Interviewer: The target is the manganese transport regulator from the Asgard group: MSKVTPAEEEYLETFFWFYEYGNRHVKTNQIAEMMNVDPGTVTSMLKKLAKKELIDYKPYYGAQLTAKGEKVAVKVVRKHRLSESFLEWLGLPWSKIHEEACKWEHILTDEIAAMIEERIKPIKTPYGALIPKRDGSTPIIPESKPLALYHAGQIIEITEIIERAIARHFSQEATLQEIYEELEEKGLKPEQQLEIIAIKEREGVKIEKWSLLYDRDMTLKNSKGKKIDIPYYLVNMILAKEVQ

The starting binder is a nanobody, numbered sequentially like the target: QVQLQESGGGTVQPGGSLKLSCSAAPETFRRLGLMGWFRQAPGQEREFVAGINLYSGSTYYADSVKGRFTISRDNAMNAVYLQMNSVKAEDTAVYYCAAIDIYGVVFGGLFDPYWGQGTQVTVSS

Predicted starting complex, target first:
Amino acid sequence: MSKVTPAEEEYLETFFWFYEYGNRHVKTNQIAEMMNVDPGTVTSMLKKLAKKELIDYKPYYGAQLTAKGEKVAVKVVRKHRLSESFLEWLGLPWSKIHEEACKWEHILTDEIAAMIEERIKPIKTPYGALIPKRDGSTPIIPESKPLALYHAGQIIEITEIIERAIARHFSQEATLQEIYEELEEKGLKPEQQLEIIAIKEREGVKIEKWSLLYDRDMTLKNSKGKKIDIPYYLVNMILAKEVQ
Amino acid sequence: QVQLQESGGGTVQPGGSLKLSCSAAPETFRRLGLMGWFRQAPGQEREFVAGINLYSGSTYYADSVKGRFTISRDNAMNAVYLQMNSVKAEDTAVYYCAAIDIYGVVFGGLFDPYWGQGTQVTVSS
């Protein structure tokens, strides 16, 4: 079996992330946008992964993981998420955990990953993502829904910060570090409960691009009664459930 | 493989009414965040007609159809309806059902929308 490089592992992890949200057929432009990488670079990597039989690559139909590719992807995702939990346990600032875990996922051995799991017994990462089991079983998609789908008057609990959603919004205005710092500063982390008190539709958005109908700024109120204004690019990173 | 099943197209007189429907398999329907209708007349670009947020129930309409068309959902039937009233000649088009996965809402179009095959609506006297 050919050795899988860290760069290749990042691509396989990206496929698994699409799989977690029910998207099995992934196109070059989707990967390029999520990873913030040139489409030509993506195409070259997809050809390499196909030659290693880690993906099935079919022009116009998309690409998908093979069984072999899925095994590698799940291991990388598991190591990433266990690393995030361990880094939190060590006291690394919440805003720095994701980037560091991206480095650790490529070097963490199966033995060390198992030791982290035994010692800490994490179920979810500091960002709210479920950790795949050692047998590689696929996580169940949570019942939580994008914050952008809720309306004023609802009280919600943040369930997850979508780590991969940043690429689209991030490439325009802010660094990844700045975005995680803003989330932390505003108290927008898993398990926080907030009331949606105002929603502002973005002016000038043409309804013909209805995917943009959910680009909505929000004003939330925390348990202390403080109002928190959040722009659409942060709203779009947040999954939440309604508090009963 | 997601499939949207459209029905209800046909010929209608000006000022008349027509009801379009679009359904999906139950498993698919539970994962959709938005559904709606686009239309395309010959030689024209496909244009938005109406949409509905499947969770909040919020509805959205193109200016050209406001007050005449009503979009609604029926979660028991895993379906969305477009009630077309007071139809005009300019409403003649192929009407396409469209849907977006709940996560496609926040990923800025990273997830391709699902499209139906289209149903013809013809407004003629």

Designer: All structures and binding effects here are computed estimates that experiments would need to confirm.

Interviewer: The first candidate gives the binder valine in place of Ile100, which touches target Trp210 and Ser211, and tyrosine in place of Phe111, which meets target Phe18, Tyr21 and Asn23. Would that strengthen its grip?

Designer: No, predicted binding stays roughly where it was, so the starting design remains the parent. Val100 keeps only target Trp210, while Tyr111 trades packing against target Tyr21 for a hydrogen bond to its backbone.

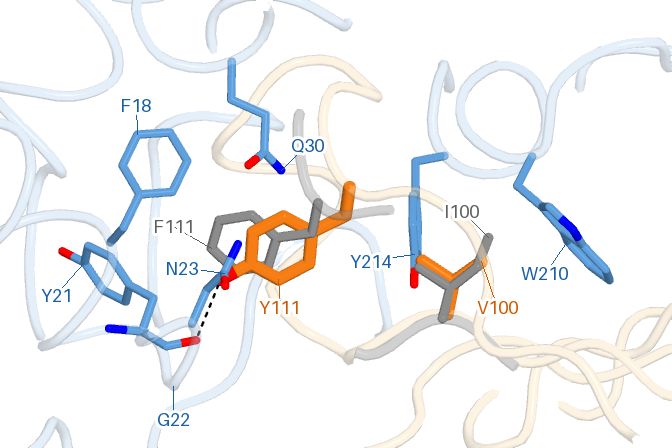
Tyrosine in place of Phe111 and valine in place of Ile100, with target Phe18, Tyr21 and Trp210; old side chains are gray, new ones orange and target residues blue. These views use one predicted model apiece and draw its polar contacts as dashes; the text counts only contacts that most of the models share.

Interviewer: Assume glutamate in place of Ile102, which touches target Leu149, and leucine in place of Val106, which touches target Pro146 and Asn236. Is binding predicted to drop?

Designer: No, it's predicted to rise, and this becomes the parent. Glu102 forms a salt bridge with target Lys145, and Leu106 reaches target Tyr21, Pro146, Ile162 and Leu239. Either charge pairing or fuller hydrophobic contact could be responsible.

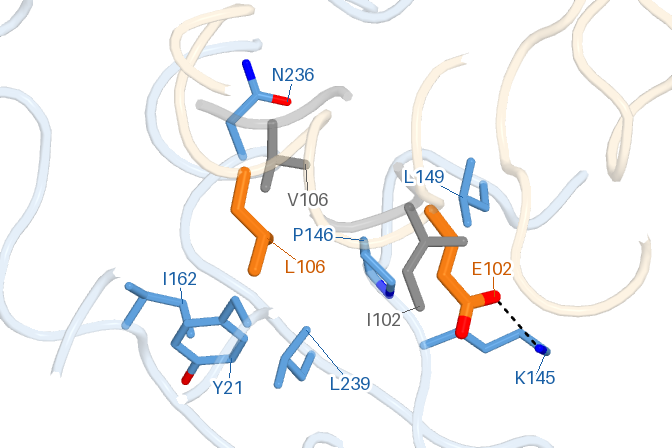
Leucine in place of Val106 and glutamate in place of Ile102, with target Tyr21, Lys145, Pro146 and Leu239.

Interviewer: Take isoleucine in place of Gly33, valine in place of Gly36 and histidine in place of Gly109. Gly33's backbone hydrogen-bonds to target Tyr214; the others graze target Trp210 and Ser211, respectively. Keep or drop?

Designer: Drop it; predicted binding suffers. Ile33 meets target Leu149, Val36 meets target Trp210, and His109 hydrogen-bonds to target Glu33. But the binder shifts, and its Leu34 loses hold of target Tyr214. Perhaps one of these positions lacks room for the added bulk.

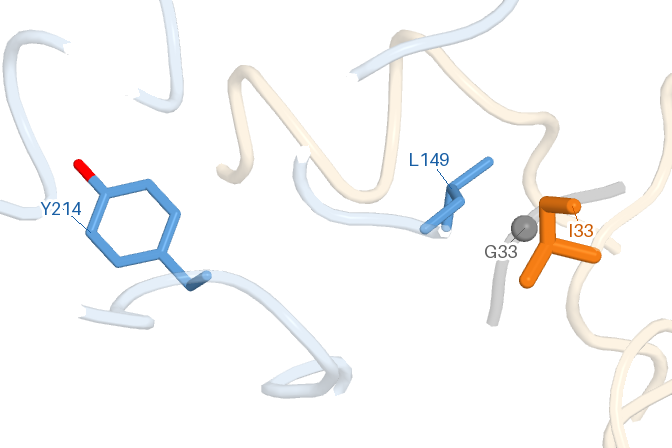
Isoleucine in place of Gly33, with target Leu149 and Tyr214.

Interviewer: Categorise serine in place of Asp101 plus tyrosine in place of Gly109, where the old residues only brush target Tyr21 and Ser211, respectively: affinity-enhancing, affinity-reducing or affinity-neutral?

Designer: Affinity-neutral in the prediction, so the parent stays. Ser101 has no lasting target contact, and Tyr109 rests against target Glu33 without evident benefit.

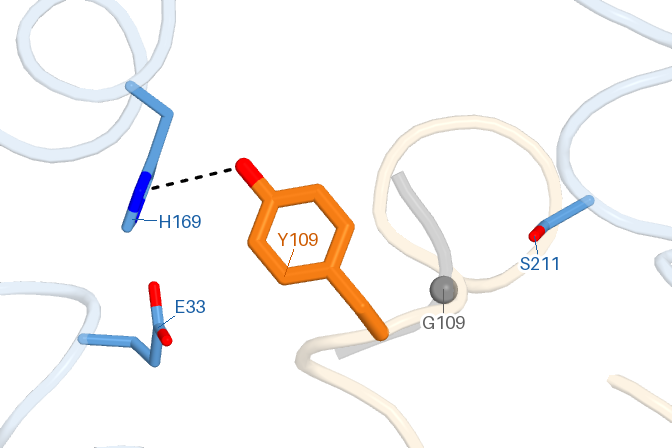
Tyrosine in place of Gly109, with target Glu33, His169 and Ser211.

Interviewer: Binder Glu102 pairs with target Lys145, Leu106 fills the patch around target Pro146, and Phe107 touches target Tyr21 and Met34. Would isoleucine in place of Glu102, valine in place of Leu106 and tyrosine in place of Phe107 strengthen the grip?

Designer: No, the modelled grip weakens, and the parent stands. Ile102 returns to target Leu149, Val106 keeps only target Ile162, and Tyr107 hydrogen-bonds to the backbone of target Phe18. Undoing the earlier pair plausibly hurts, though the tyrosine may contribute.

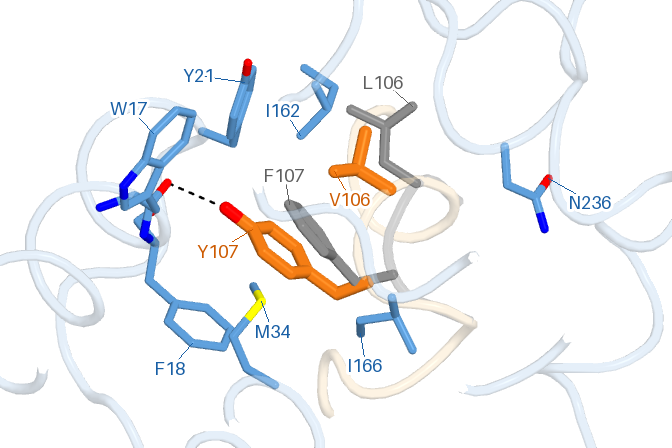
Tyrosine in place of Phe107 and valine in place of Leu106, with target Phe18, Tyr21, Met34 and Ile162.

Interviewer: Assume leucine in place of Tyr60, which hydrogen-bonds to target Glu201 and touches target Leu213. Is binding predicted to drop?

Designer: No, it's predicted to rise, and Leu60 is carried forward. It nestles among target Ile207, Trp210, Leu212 and Leu213. This lone change suggests that fitting a nonpolar side chain into that hydrophobic patch outweighs the lost hydrogen bond.

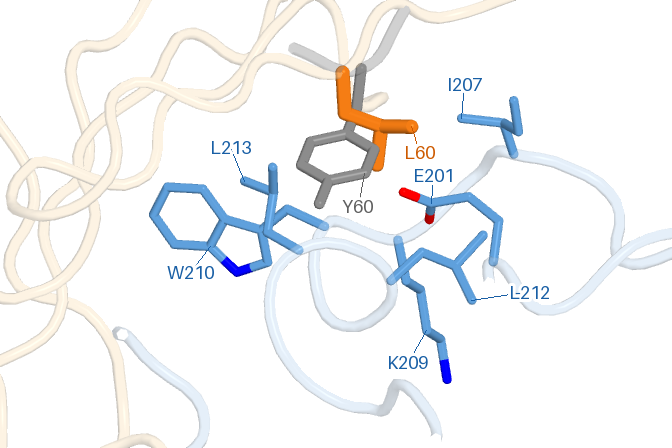
Leucine in place of Tyr60, with target Glu201, Ile207, Trp210, Leu212 and Leu213.

Interviewer: Now glutamate in place of Asn53, phenylalanine in place of Ala98 and serine in place of Gly108. Asn53 hydrogen-bonds to target Leu149's backbone, Ala98 touches target Trp210, and Gly108's backbone bonds to target Arg168. Keep or drop?

Designer: Drop it; computed binding suffers badly. Glu53 gains a salt bridge with target Arg216 and Ser108 keeps the backbone bond, but binder Phe98, Phe48 and Leu60 all lose target Trp210. The large new ring may disrupt the packing around that tryptophan, though its effect isn't isolated.

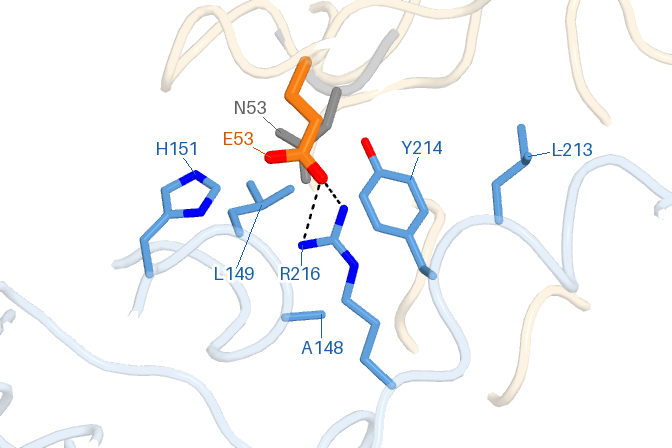
Glutamate in place of Asn53, with target Leu149, Tyr214 and Arg216.

Interviewer: How would you categorise valine in place of Leu106 alone? The leucine contacts target Tyr21, Pro146, Ile162 and Leu239.

Designer: As predicted to be affinity-neutral; the parent keeps leucine. Valine retains target Pro146 and Ile162, which seems sufficient. That hints that Glu102 mattered more in the earlier paired gain.

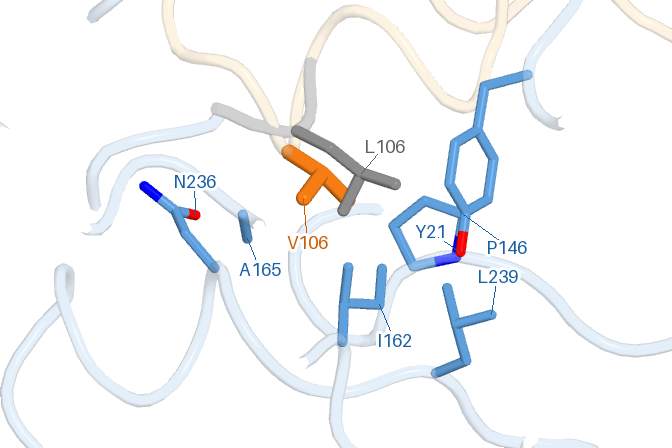
Valine in place of Leu106, with target Tyr21, Pro146, Ile162 and Leu239.

Interviewer: Would tryptophan in place of Asp112, which forms a salt bridge with target Lys27, strengthen the grip?

Designer: No, it greatly weakens the predicted grip, so aspartate stays. Tryptophan finds no stable partner on the target, and binder Leu110 loses its backbone bond to target Gln30. A negative charge facing that lysine appears important.

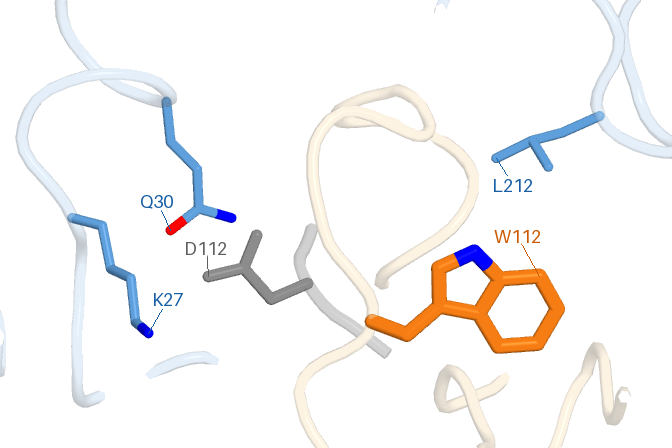
Tryptophan in place of Asp112, with target Lys27, Gln30 and Leu212.

Interviewer: Assume serine in place of Thr28, leucine in place of Ile100 and proline in place of Phe107. Thr28 has no consistent contact, Ile100 touches target Trp210, and Phe107 meets target Tyr21, Met34, Ile162 and Ala165. Is binding predicted to drop?

Designer: No, it's predicted to rise, and all three enter the parent. Ser28 remains unengaged, Leu100 keeps target Trp210, and Pro107 meets target Ile166, His169 and Asn236. Binder Arg31 and Gly109 gain hydrogen bonds to target Tyr21 and Gln30, respectively. Proline may set the loop in a useful shape, but no single change can take the credit.

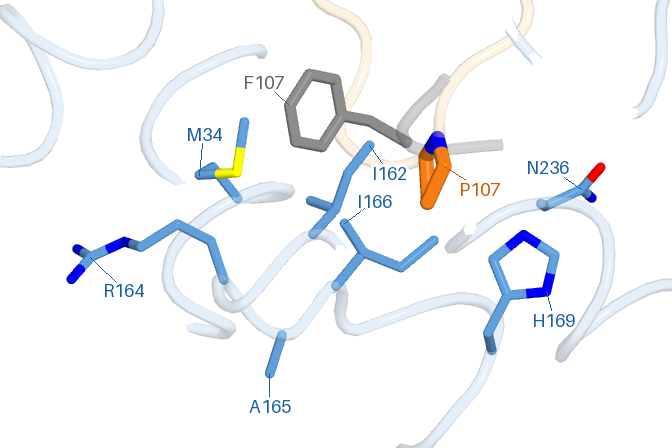
Proline in place of Phe107, with target Met34, Ile166, His169 and Asn236.

Interviewer: Consider serine in place of Arg31, which bonds to target Tyr21's backbone, and histidine in place of Tyr55. That tyrosine lies against target Lys145, Leu149 and Tyr150 and hydrogen-bonds to target Gln154 and Glu242. Keep or drop?

Designer: Drop it; binding is expected to suffer greatly. Ser31 loses contact, and His55 retains only target Lys145 and Leu149. Both side chains are probably too short for the old hydrogen bonds, and either loss could matter.

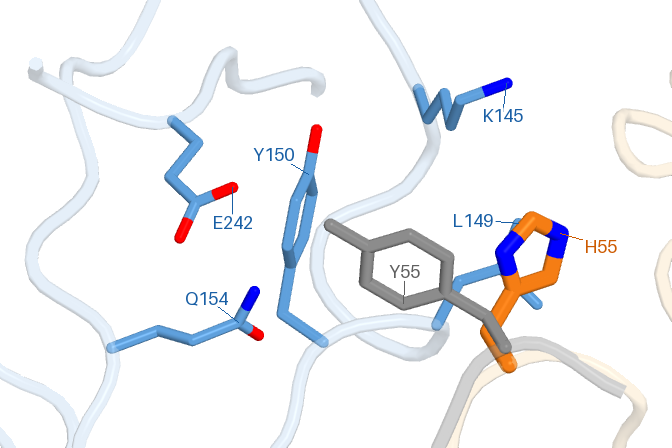
Histidine in place of Tyr55, with target Lys145, Leu149, Tyr150, Gln154 and Glu242.

Interviewer: Categorise glutamate in place of Asp112, the partner of target Lys27.

Designer: Affinity-neutral as modelled, leaving the parent unchanged. Glu112 preserves the salt bridge, hydrogen-bonds to target Asn29 and touches target Gln30. Set beside the tryptophan result, this suggests charge matters more than exact length.

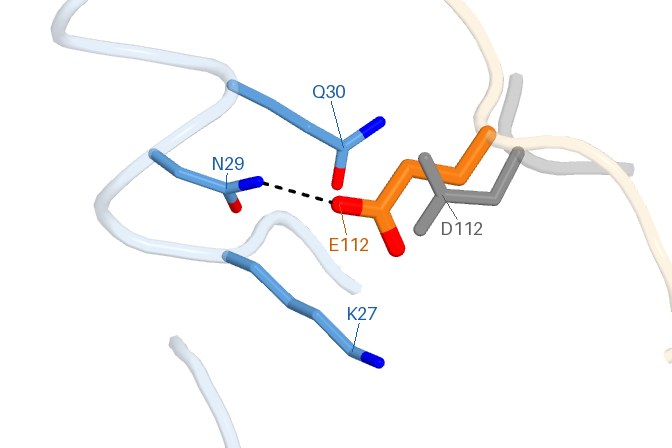
Glutamate in place of Asp112, with target Lys27, Asn29 and Gln30.

Interviewer: Binder Asn53 bonds to target Leu149's backbone, while binder Ala98 and Leu100 touch target Trp210. Would glycine in place of Asn53, proline in place of Ala98 and arginine in place of Leu100 strengthen the grip?

Designer: No, the predicted grip is far weaker, so the parent stays. Gly53 loses the hydrogen bond and merely skims target Leu213 and Tyr214. Pro98 and Arg100 still touch target Trp210, so contacts alone may not explain the drop. Backbone strain from proline or a charge in nonpolar surroundings could contribute.

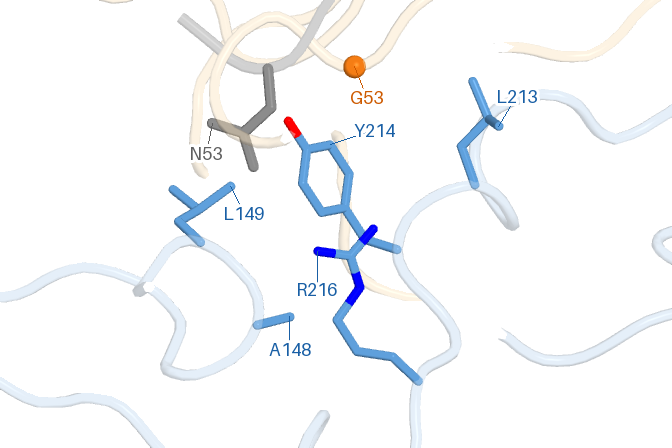
Glycine in place of Asn53, with target Leu149, Leu213 and Tyr214.

Interviewer: Assume aspartate in place of Gly36, which grazes target Trp210, and phenylalanine in place of Tyr55, which hydrogen-bonds to target Gln154 and Glu242. Is binding predicted to drop?

Designer: Yes, it's predicted to drop, and neither is kept. Phe55 preserves the ring contacts but lacks the hydroxyl for those bonds. Asp36 meets target Trp210, while binder Phe48 and Leu60 lose it. The missing hydroxyl or the intruding charge could each be costly.

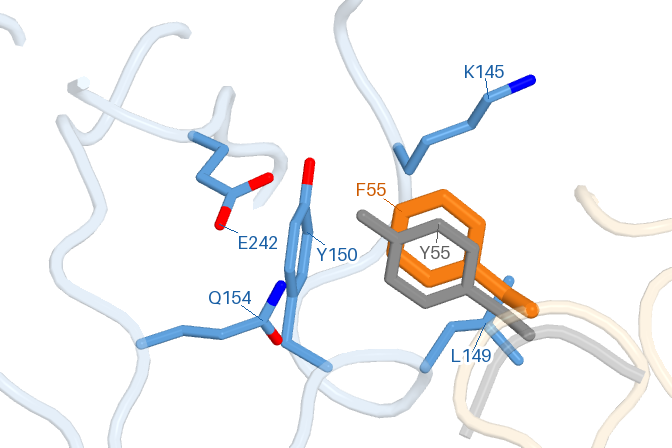
Phenylalanine in place of Tyr55, with target Tyr150, Gln154 and Glu242.

Interviewer: Which design is best overall?

Designer: The current parent, carrying Ser28, Leu60, Leu100, Glu102, Leu106 and Pro107. It is predicted to bind far better than the start, with a confidently modelled interface: QVQLQESGGGTVQPGGSLKLSCSAAPESFRRLGLMGWFRQAPGQEREFVAGINLYSGSTLYADSVKGRFTISRDNAMNAVYLQMNSVKAEDTAVYYCAALDEYGVLPGGLFDPYWGQGTQVTVSS

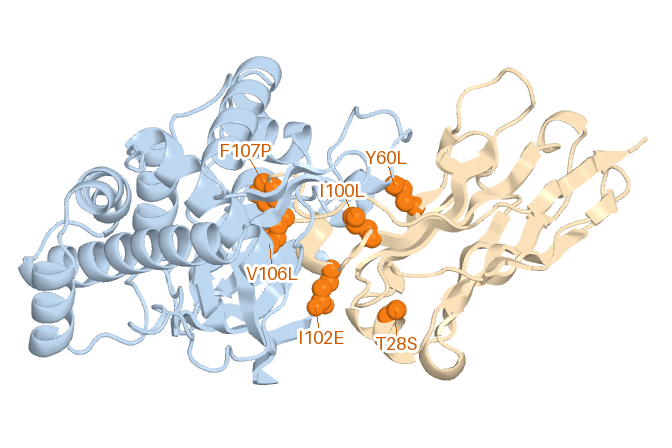
The whole final complex, with the target pale blue, the binder pale orange and side chains that differ from the start as orange spheres.

Interviewer: What does this target want from a binder?

Designer: The predictions favor a nonpolar cradle for target Trp210, made of binder Leu34, Phe38, Phe48, Leu60, Ala98, Leu100 and Pro113, with the clearest evidence for Leu60. They favor acidic side chains facing lysines: aspartate or glutamate at binder position 112 for target Lys27, and probably glutamate at 102 for target Lys145.

Leucine or valine suits binder position 106, against target Pro146 and Ile162. Less certainly, because they change only in groups, the predictions favor binder Pro107 beside target Ile166 and His169, and the hydrogen bonds of binder Arg31, Asn53 and Tyr55.

They argue against losing the acid at binder position 112 and, more tentatively, against bulk at 33, 36 or 98 and new charges beside target Trp210. Added contacts alone don't ensure better predicted binding, especially when existing ones are displaced.